The target is CmpC, a bacterial ATP-binding protein of bicarbonate transport: MNDRIDSHAGAQTAHHGNDTPRAKSSDTMIAIEGVSKRYGEFQALERVDMDIARGEFVVLLGASGCGKSTLLNLITGFDAPTTGRIRVNDREVKGIDPHCGMVFQQYALFPWLSVLDNVAFGLKMKGIDKTTRYATARRYIDMVGLKGFEDRYPKALSGGMRQRVSIARVLANDPDVILLDEPFAALDAMTRQVLQEELLQIYQKSGKTIVFITHSIDEALMLSTRMVIMSARPGRVACDLTNDLPMPRDAQVQLSPRYNELKSQIWNTVQTEVMRSLESQAA

The starting design is an 86-residue minibinder: MELEERIERLERSMQRSWRRMWLNVQRFNQRLLEEARRNPDYWESREFFRAKRKMERAVDKFSRRYGRDEKKLKKLERRLERELRR

The binder's two helices lie across a largely hydrophobic site. Target loops supply Ile96, Pro98, Tyr107, Phe110, Pro111 and Trp112, while a target helix adds Phe121, Lys124, Met125 and Lys126. Every structure and outcome here is a prediction, with no experiment behind it.

Good or bad for predicted binding: the binder mutations Glu8→Asp + Asn29→Tyr + Ser63→Tyr? Very bad, so the starting design stays. Originally, Asn29 rests against the target's Phe110 and Trp112, Ser63 meets its Met125, and Glu8 has no steady partner. The variant cannot be placed reliably. Bulky tyrosines may crowd the interface, but this round cannot single out a cause.

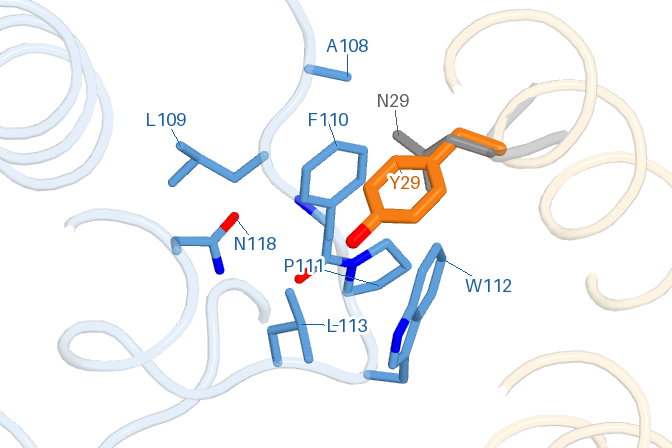
Asn29→Tyr on the earlier pose, with the old side chain gray, the new one orange, and target residues including Phe110 and Trp112 blue. Each close-up shows one of several predicted models, with close polar atoms joined by dashes; the text follows the consensus of the predictions, so the two can differ.

Is the binder predicted to be worse after Trp22→Tyr + Val25→Tyr + Trp43→Val? Yes, it is worse, and the mutations are dropped. Trp22 and Val25 share the target's Phe110 and Phe121 in the starting design, and Trp43 reaches its Pro111 from the binder's loop. All three packing residues change shape at once, and no dependable pose shows which matters.

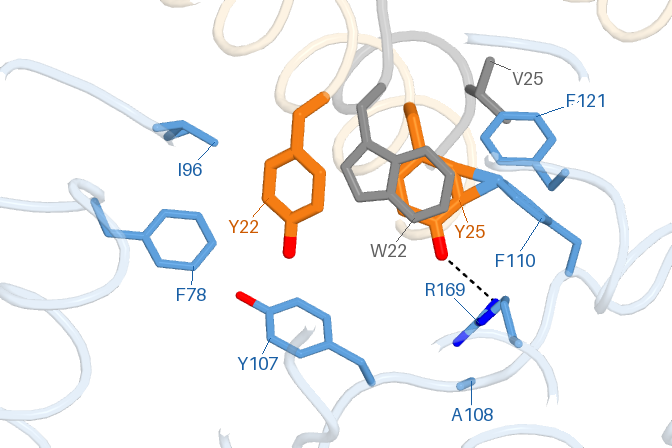
Trp22→Tyr + Val25→Tyr near the target's Tyr107, Phe110 and Phe121.

Does Gln15→Met + Tyr66→Leu make a better binder in the prediction? No, a worse one, so the starting design remains. Gln15 only grazes the target loop from Lys94 to Asp97, while Tyr66 lies against target Lys126. Losing either the polar amide or the aromatic ring could matter, but the new pose is too uncertain to say.

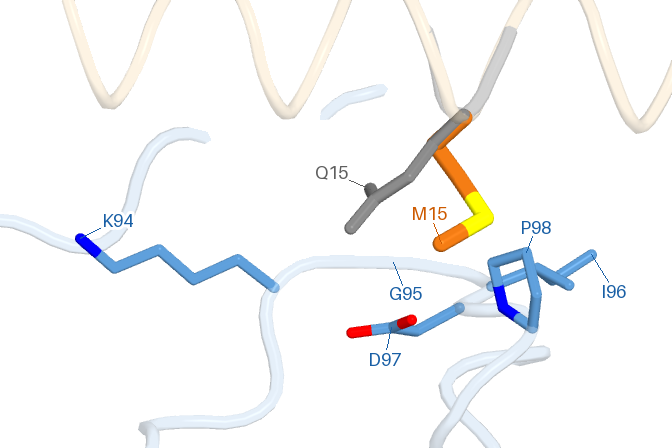
Gln15→Met on the earlier pose, beside target residues Lys94 to Pro98.

Is Ser63→Gly a predicted improvement? Yes, a large one, and it becomes the best design so far. Serine packs against target Met125, whereas glycine merely skims target Lys124 to Gly127. Binder Trp18 gains target Ile96, though binder Trp43 loses target Pro111. Removing a side chain probably lets the helices settle more comfortably onto the site.

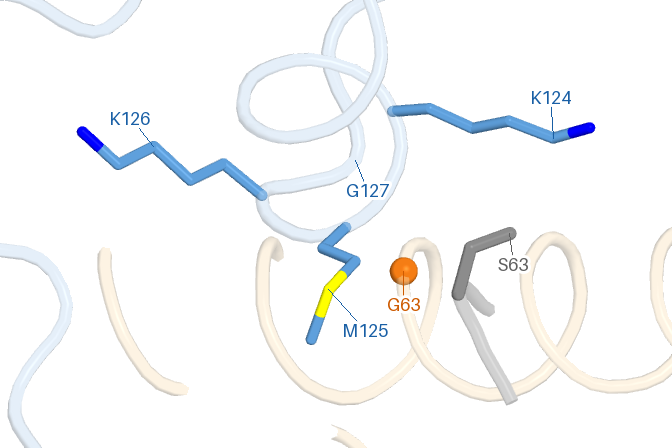
Ser63→Gly opposite target residues Lys124 to Gly127.

Is modelled binding stronger or weaker with Arg20→Lys + Glu56→Asp? Stronger, and both are kept. Position 20 has no steady contact either way. Glu56 only brushes the target's Leu113 and Lys124, but the shorter Asp56 forms a salt bridge with that lysine, a plausible source of the gain. Binder Trp43 also recovers target Pro111.

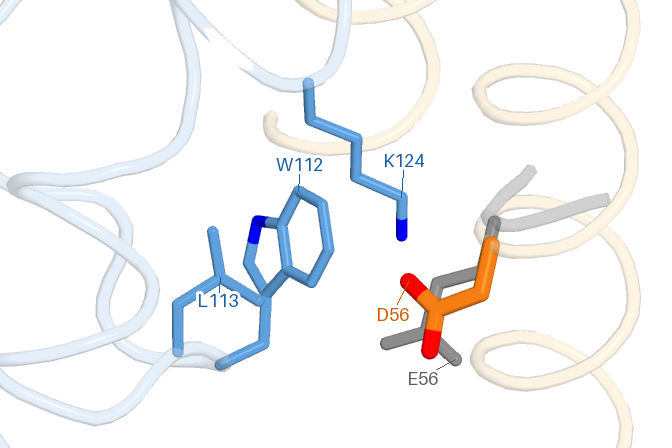
Glu56→Asp with the target's Trp112, Leu113 and Lys124.

Is Val25→Ser + Asn29→Glu good or bad for computed binding? Very bad, and neither is kept. Val25 packs against the target's Phe110 and Phe121, while Asn29 touches that Phe110 and hydrogen-bonds to target Trp112. The variant finds no convincing pose. A hydroxyl and a carboxylate are costly to pull out of water, so they probably suit this aromatic patch poorly.

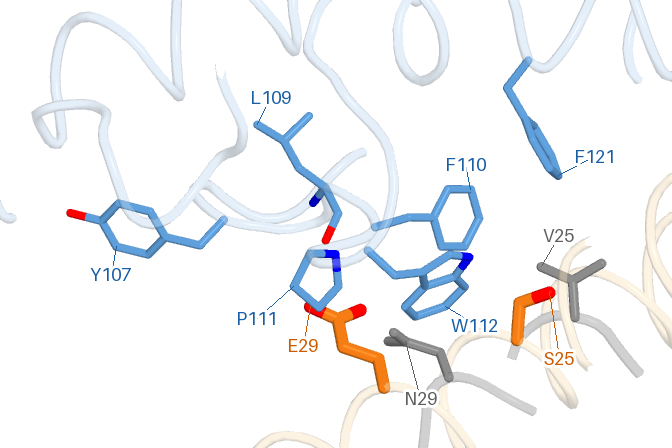
Val25→Ser + Asn29→Glu near the target's Phe110, Trp112 and Phe121.

Does Gln15→Arg + Arg19→Ser + Trp22→Met leave the binder worse than the best design so far? No, it is predicted to bind better, and all three carry forward. Position 15 trades a hydrogen bond to target Asp97 for packing against target Arg91, despite their like charges. Ser19 keeps arginine's contact with target Ile96, hydrogen-bonds to its backbone and adds neighboring Gly95. Trp22, by now against the target's Phe78, Ile96 and Phe104, gives way to a flexible methionine spanning Ile96 and Met125. A closer fit to the loop may outweigh the loss of binder Asp56's salt bridge.

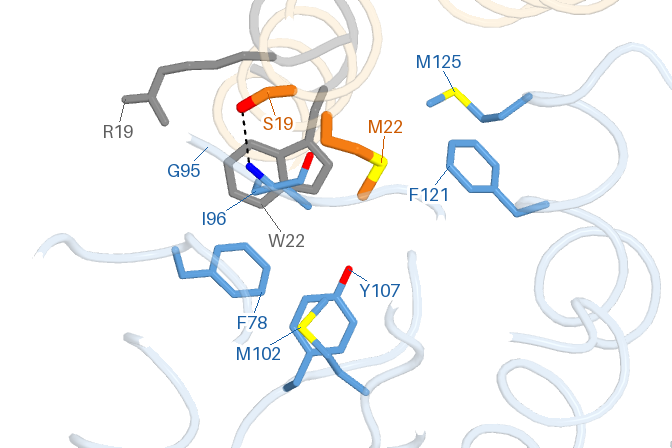
Arg19→Ser + Trp22→Met with target residues including Gly95, Ile96 and Met125.

Does Glu8→Asp + Leu23→Trp + Gln26→Phe improve predicted binding? Yes, it does, and this becomes the best design so far. Leu23 touches only target Ile96, and Gln26 only target Phe78. Each new ring covers both, and Phe26 also reaches the target's Tyr107 and Phe110. Binder Met22 adds target Phe121. Position 8 still has no steady contact, so broader hydrophobic burial is the likely explanation.

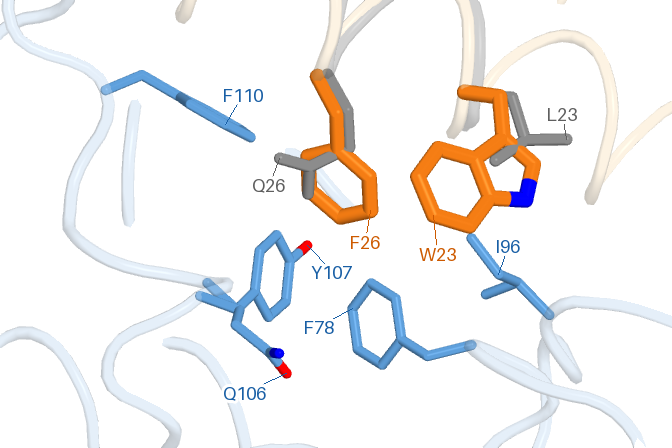
Leu23→Trp + Gln26→Phe among the target's Phe78, Ile96, Tyr107 and Phe110.

Is Asp60→Glu an improvement in modelled binding? No, it is on par, so Asp60 stays. Aspartate forms a salt bridge with target Lys124. The longer glutamate leans on that lysine and pairs with target Arg133 instead, apparently an even trade.

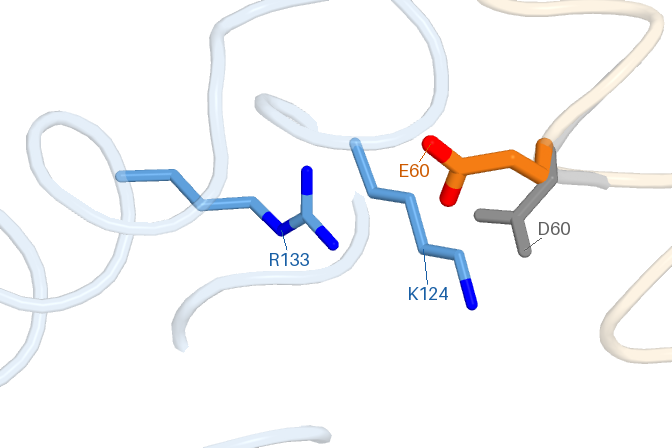
Asp60→Glu with the target's Lys124 and Arg133.

Which word fits predicted binding after Arg15→His + Asn29→Ser + Leu80→Tyr: stronger or weaker? Neither; it is about equal, and the variant is set aside. Arg15 now lies against target Arg91 and pairs with target Asp97, whereas histidine rests on target Pro98. Serine preserves position 29's contact with target Trp112, and position 80 stays off the interface. Extra contacts with the target's Pro111 and Trp112 bring no net gain.

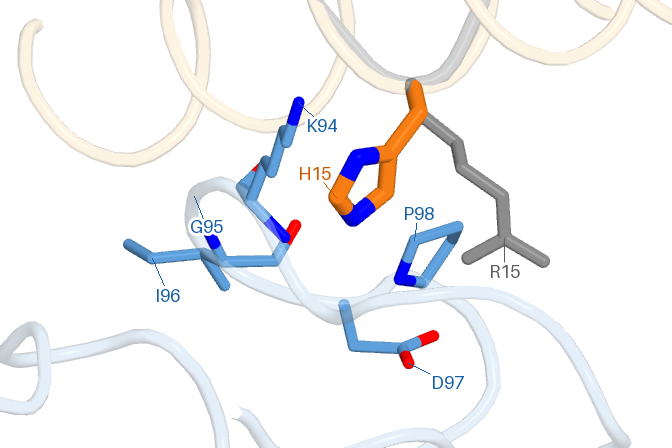
Arg15→His beside target residues Lys94 to Pro98, with the old binder laid onto the new pose.

Good or bad for expected binding: Asp56→Asn + Glu70→Leu + Glu77→Gln? Neither, so they are not adopted. Position 56 now only grazes the target's Trp112, Leu113 and Lys124, with or without its charge. Positions 70 and 77 give up faint contacts with target Lys126 and Arg91, respectively, while binder Asp8 gains a salt bridge to that arginine. The three replaced acids appear to contribute little.

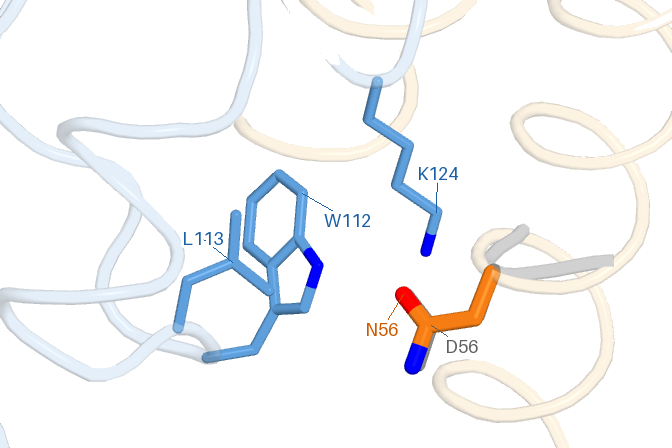
Asp56→Asn near the target's Trp112, Leu113 and Lys124.

Is predicted binding worse after Arg15→Lys + Ser19→Ala + Phe48→Leu? Yes, far worse, and all three are discarded. Beforehand, Arg15 pairs with target Asp97, Ser19 bonds to the backbone of target Ile96, and Phe48 meets target Trp112. Removing a hydroxyl and an aromatic ring could loosen both ends of the interface, though no reliable pose confirms this.

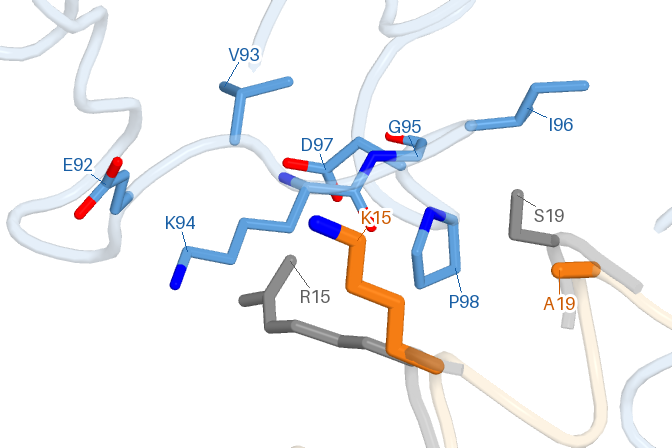
Arg15→Lys + Ser19→Ala on the earlier pose, along target residues Glu92 to Pro98.

Does Asp60→Asn + Phe62→Leu make a better binder? No, it is predicted to be much worse and is dropped. Neutral Asn60 loses the salt bridge to target Lys124, and Leu62 no longer reaches target Met125. Binder Met22 and Val59 also lose target Phe121, and binder Phe26 loses target Phe110. Either original residue may help hold that wider packing in place.

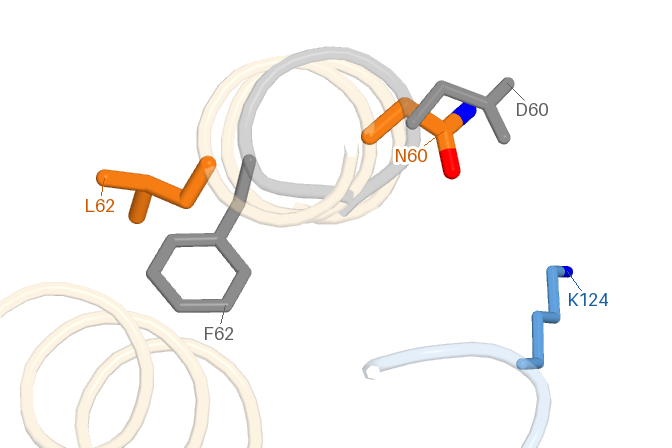
Asp60→Asn + Phe62→Leu near target Lys124, with the old binder laid onto the new pose.

Is Phe28→Tyr + Val59→Ile + Gly63→Lys an improvement on the best design so far? No, it is a large predicted step backward and is not kept. Position 28 loses target Trp112, Ile59 retains the target's Phe121 and Met125 but loses Lys124, and Lys63 presses on that Met125. The binder shifts, breaking contacts with target Arg91 and Ile96. Crowding at position 63 would fit the earlier glycine and tyrosine rounds, although lysine is not tested alone.

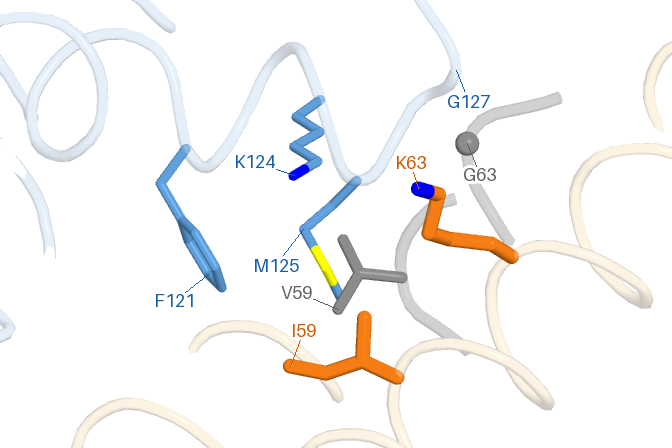
Val59→Ile + Gly63→Lys opposite the target's Phe121, Lys124, Met125 and Gly127.

Is computed binding stronger or weaker with Ser19→Arg + Phe28→Leu + Phe62→Trp? Much weaker, so these are rejected. They replace Ser19's hydrogen bond to target Ile96, Phe28's ring against target Trp112 and Phe62's fit against target Met125. Earlier designs accommodate Arg19, and without a trustworthy pose the contacts cannot explain the loss.

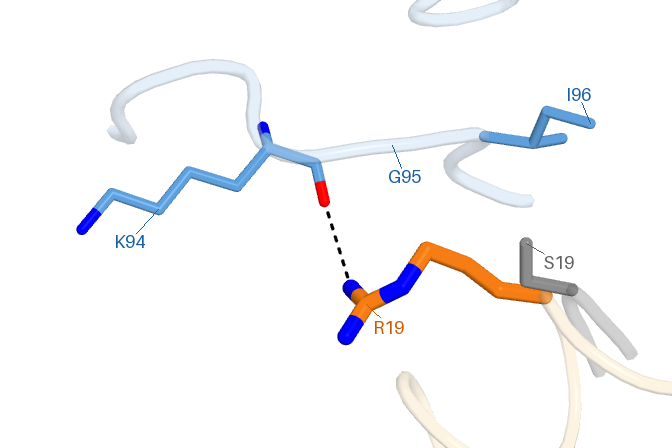
Ser19→Arg beside the target's Lys94, Gly95 and Ile96.

The best design overall carries Glu8→Asp + Gln15→Arg + Arg19→Ser + Arg20→Lys + Trp22→Met + Leu23→Trp + Gln26→Phe + Glu56→Asp + Ser63→Gly. Its interface is confidently modelled, and it is predicted to bind far better than the starting design.

Its sequence is: MELEERIDRLERSMRRSWSKMMWNVFRFNQRLLEEARRNPDYWESREFFRAKRKMDRAVDKFGRRYGRDEKKLKKLERRLERELRR

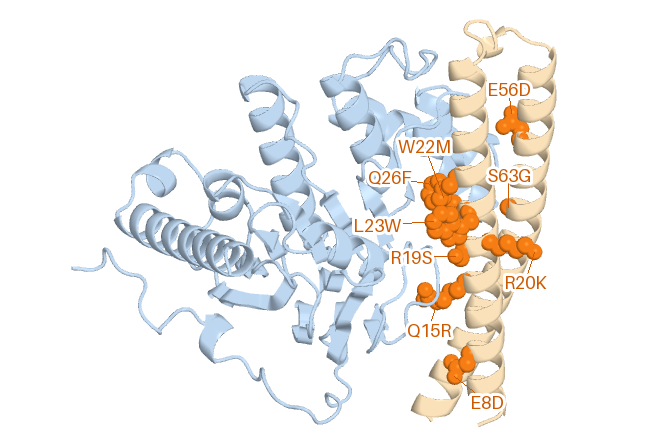
The final complex, with the target pale blue, the binder pale orange and the mutated side chains as orange spheres.

The predictions favor a broad hydrophobic face on the binder's first helix. Trp18, Met21 and flexible Met22 gather around target Met125, aromatic rings at 23 and 26 cover target Phe78 and Ile96, and Val25 meets target Phe110 and Phe121. Binder Phe28, Leu32 and Phe48 flank target Trp112. Polar contacts border this face: a small hydrogen-bonding serine at 19 suits the target's loop backbone, while binder Glu11 and Arg15 pair with target Arg91 and Asp97.

On the second helix, the predictions favor Val59, an acid at 60, Phe62 and, most clearly, glycine at 63, the only gain traced to a single mutation. They discourage bulk at 63, polar or large residues at 25, tyrosine or glutamate at 29, and replacing the phenylalanines at 28, 48 and 62, though each of these cautions rests on mutations made in combination.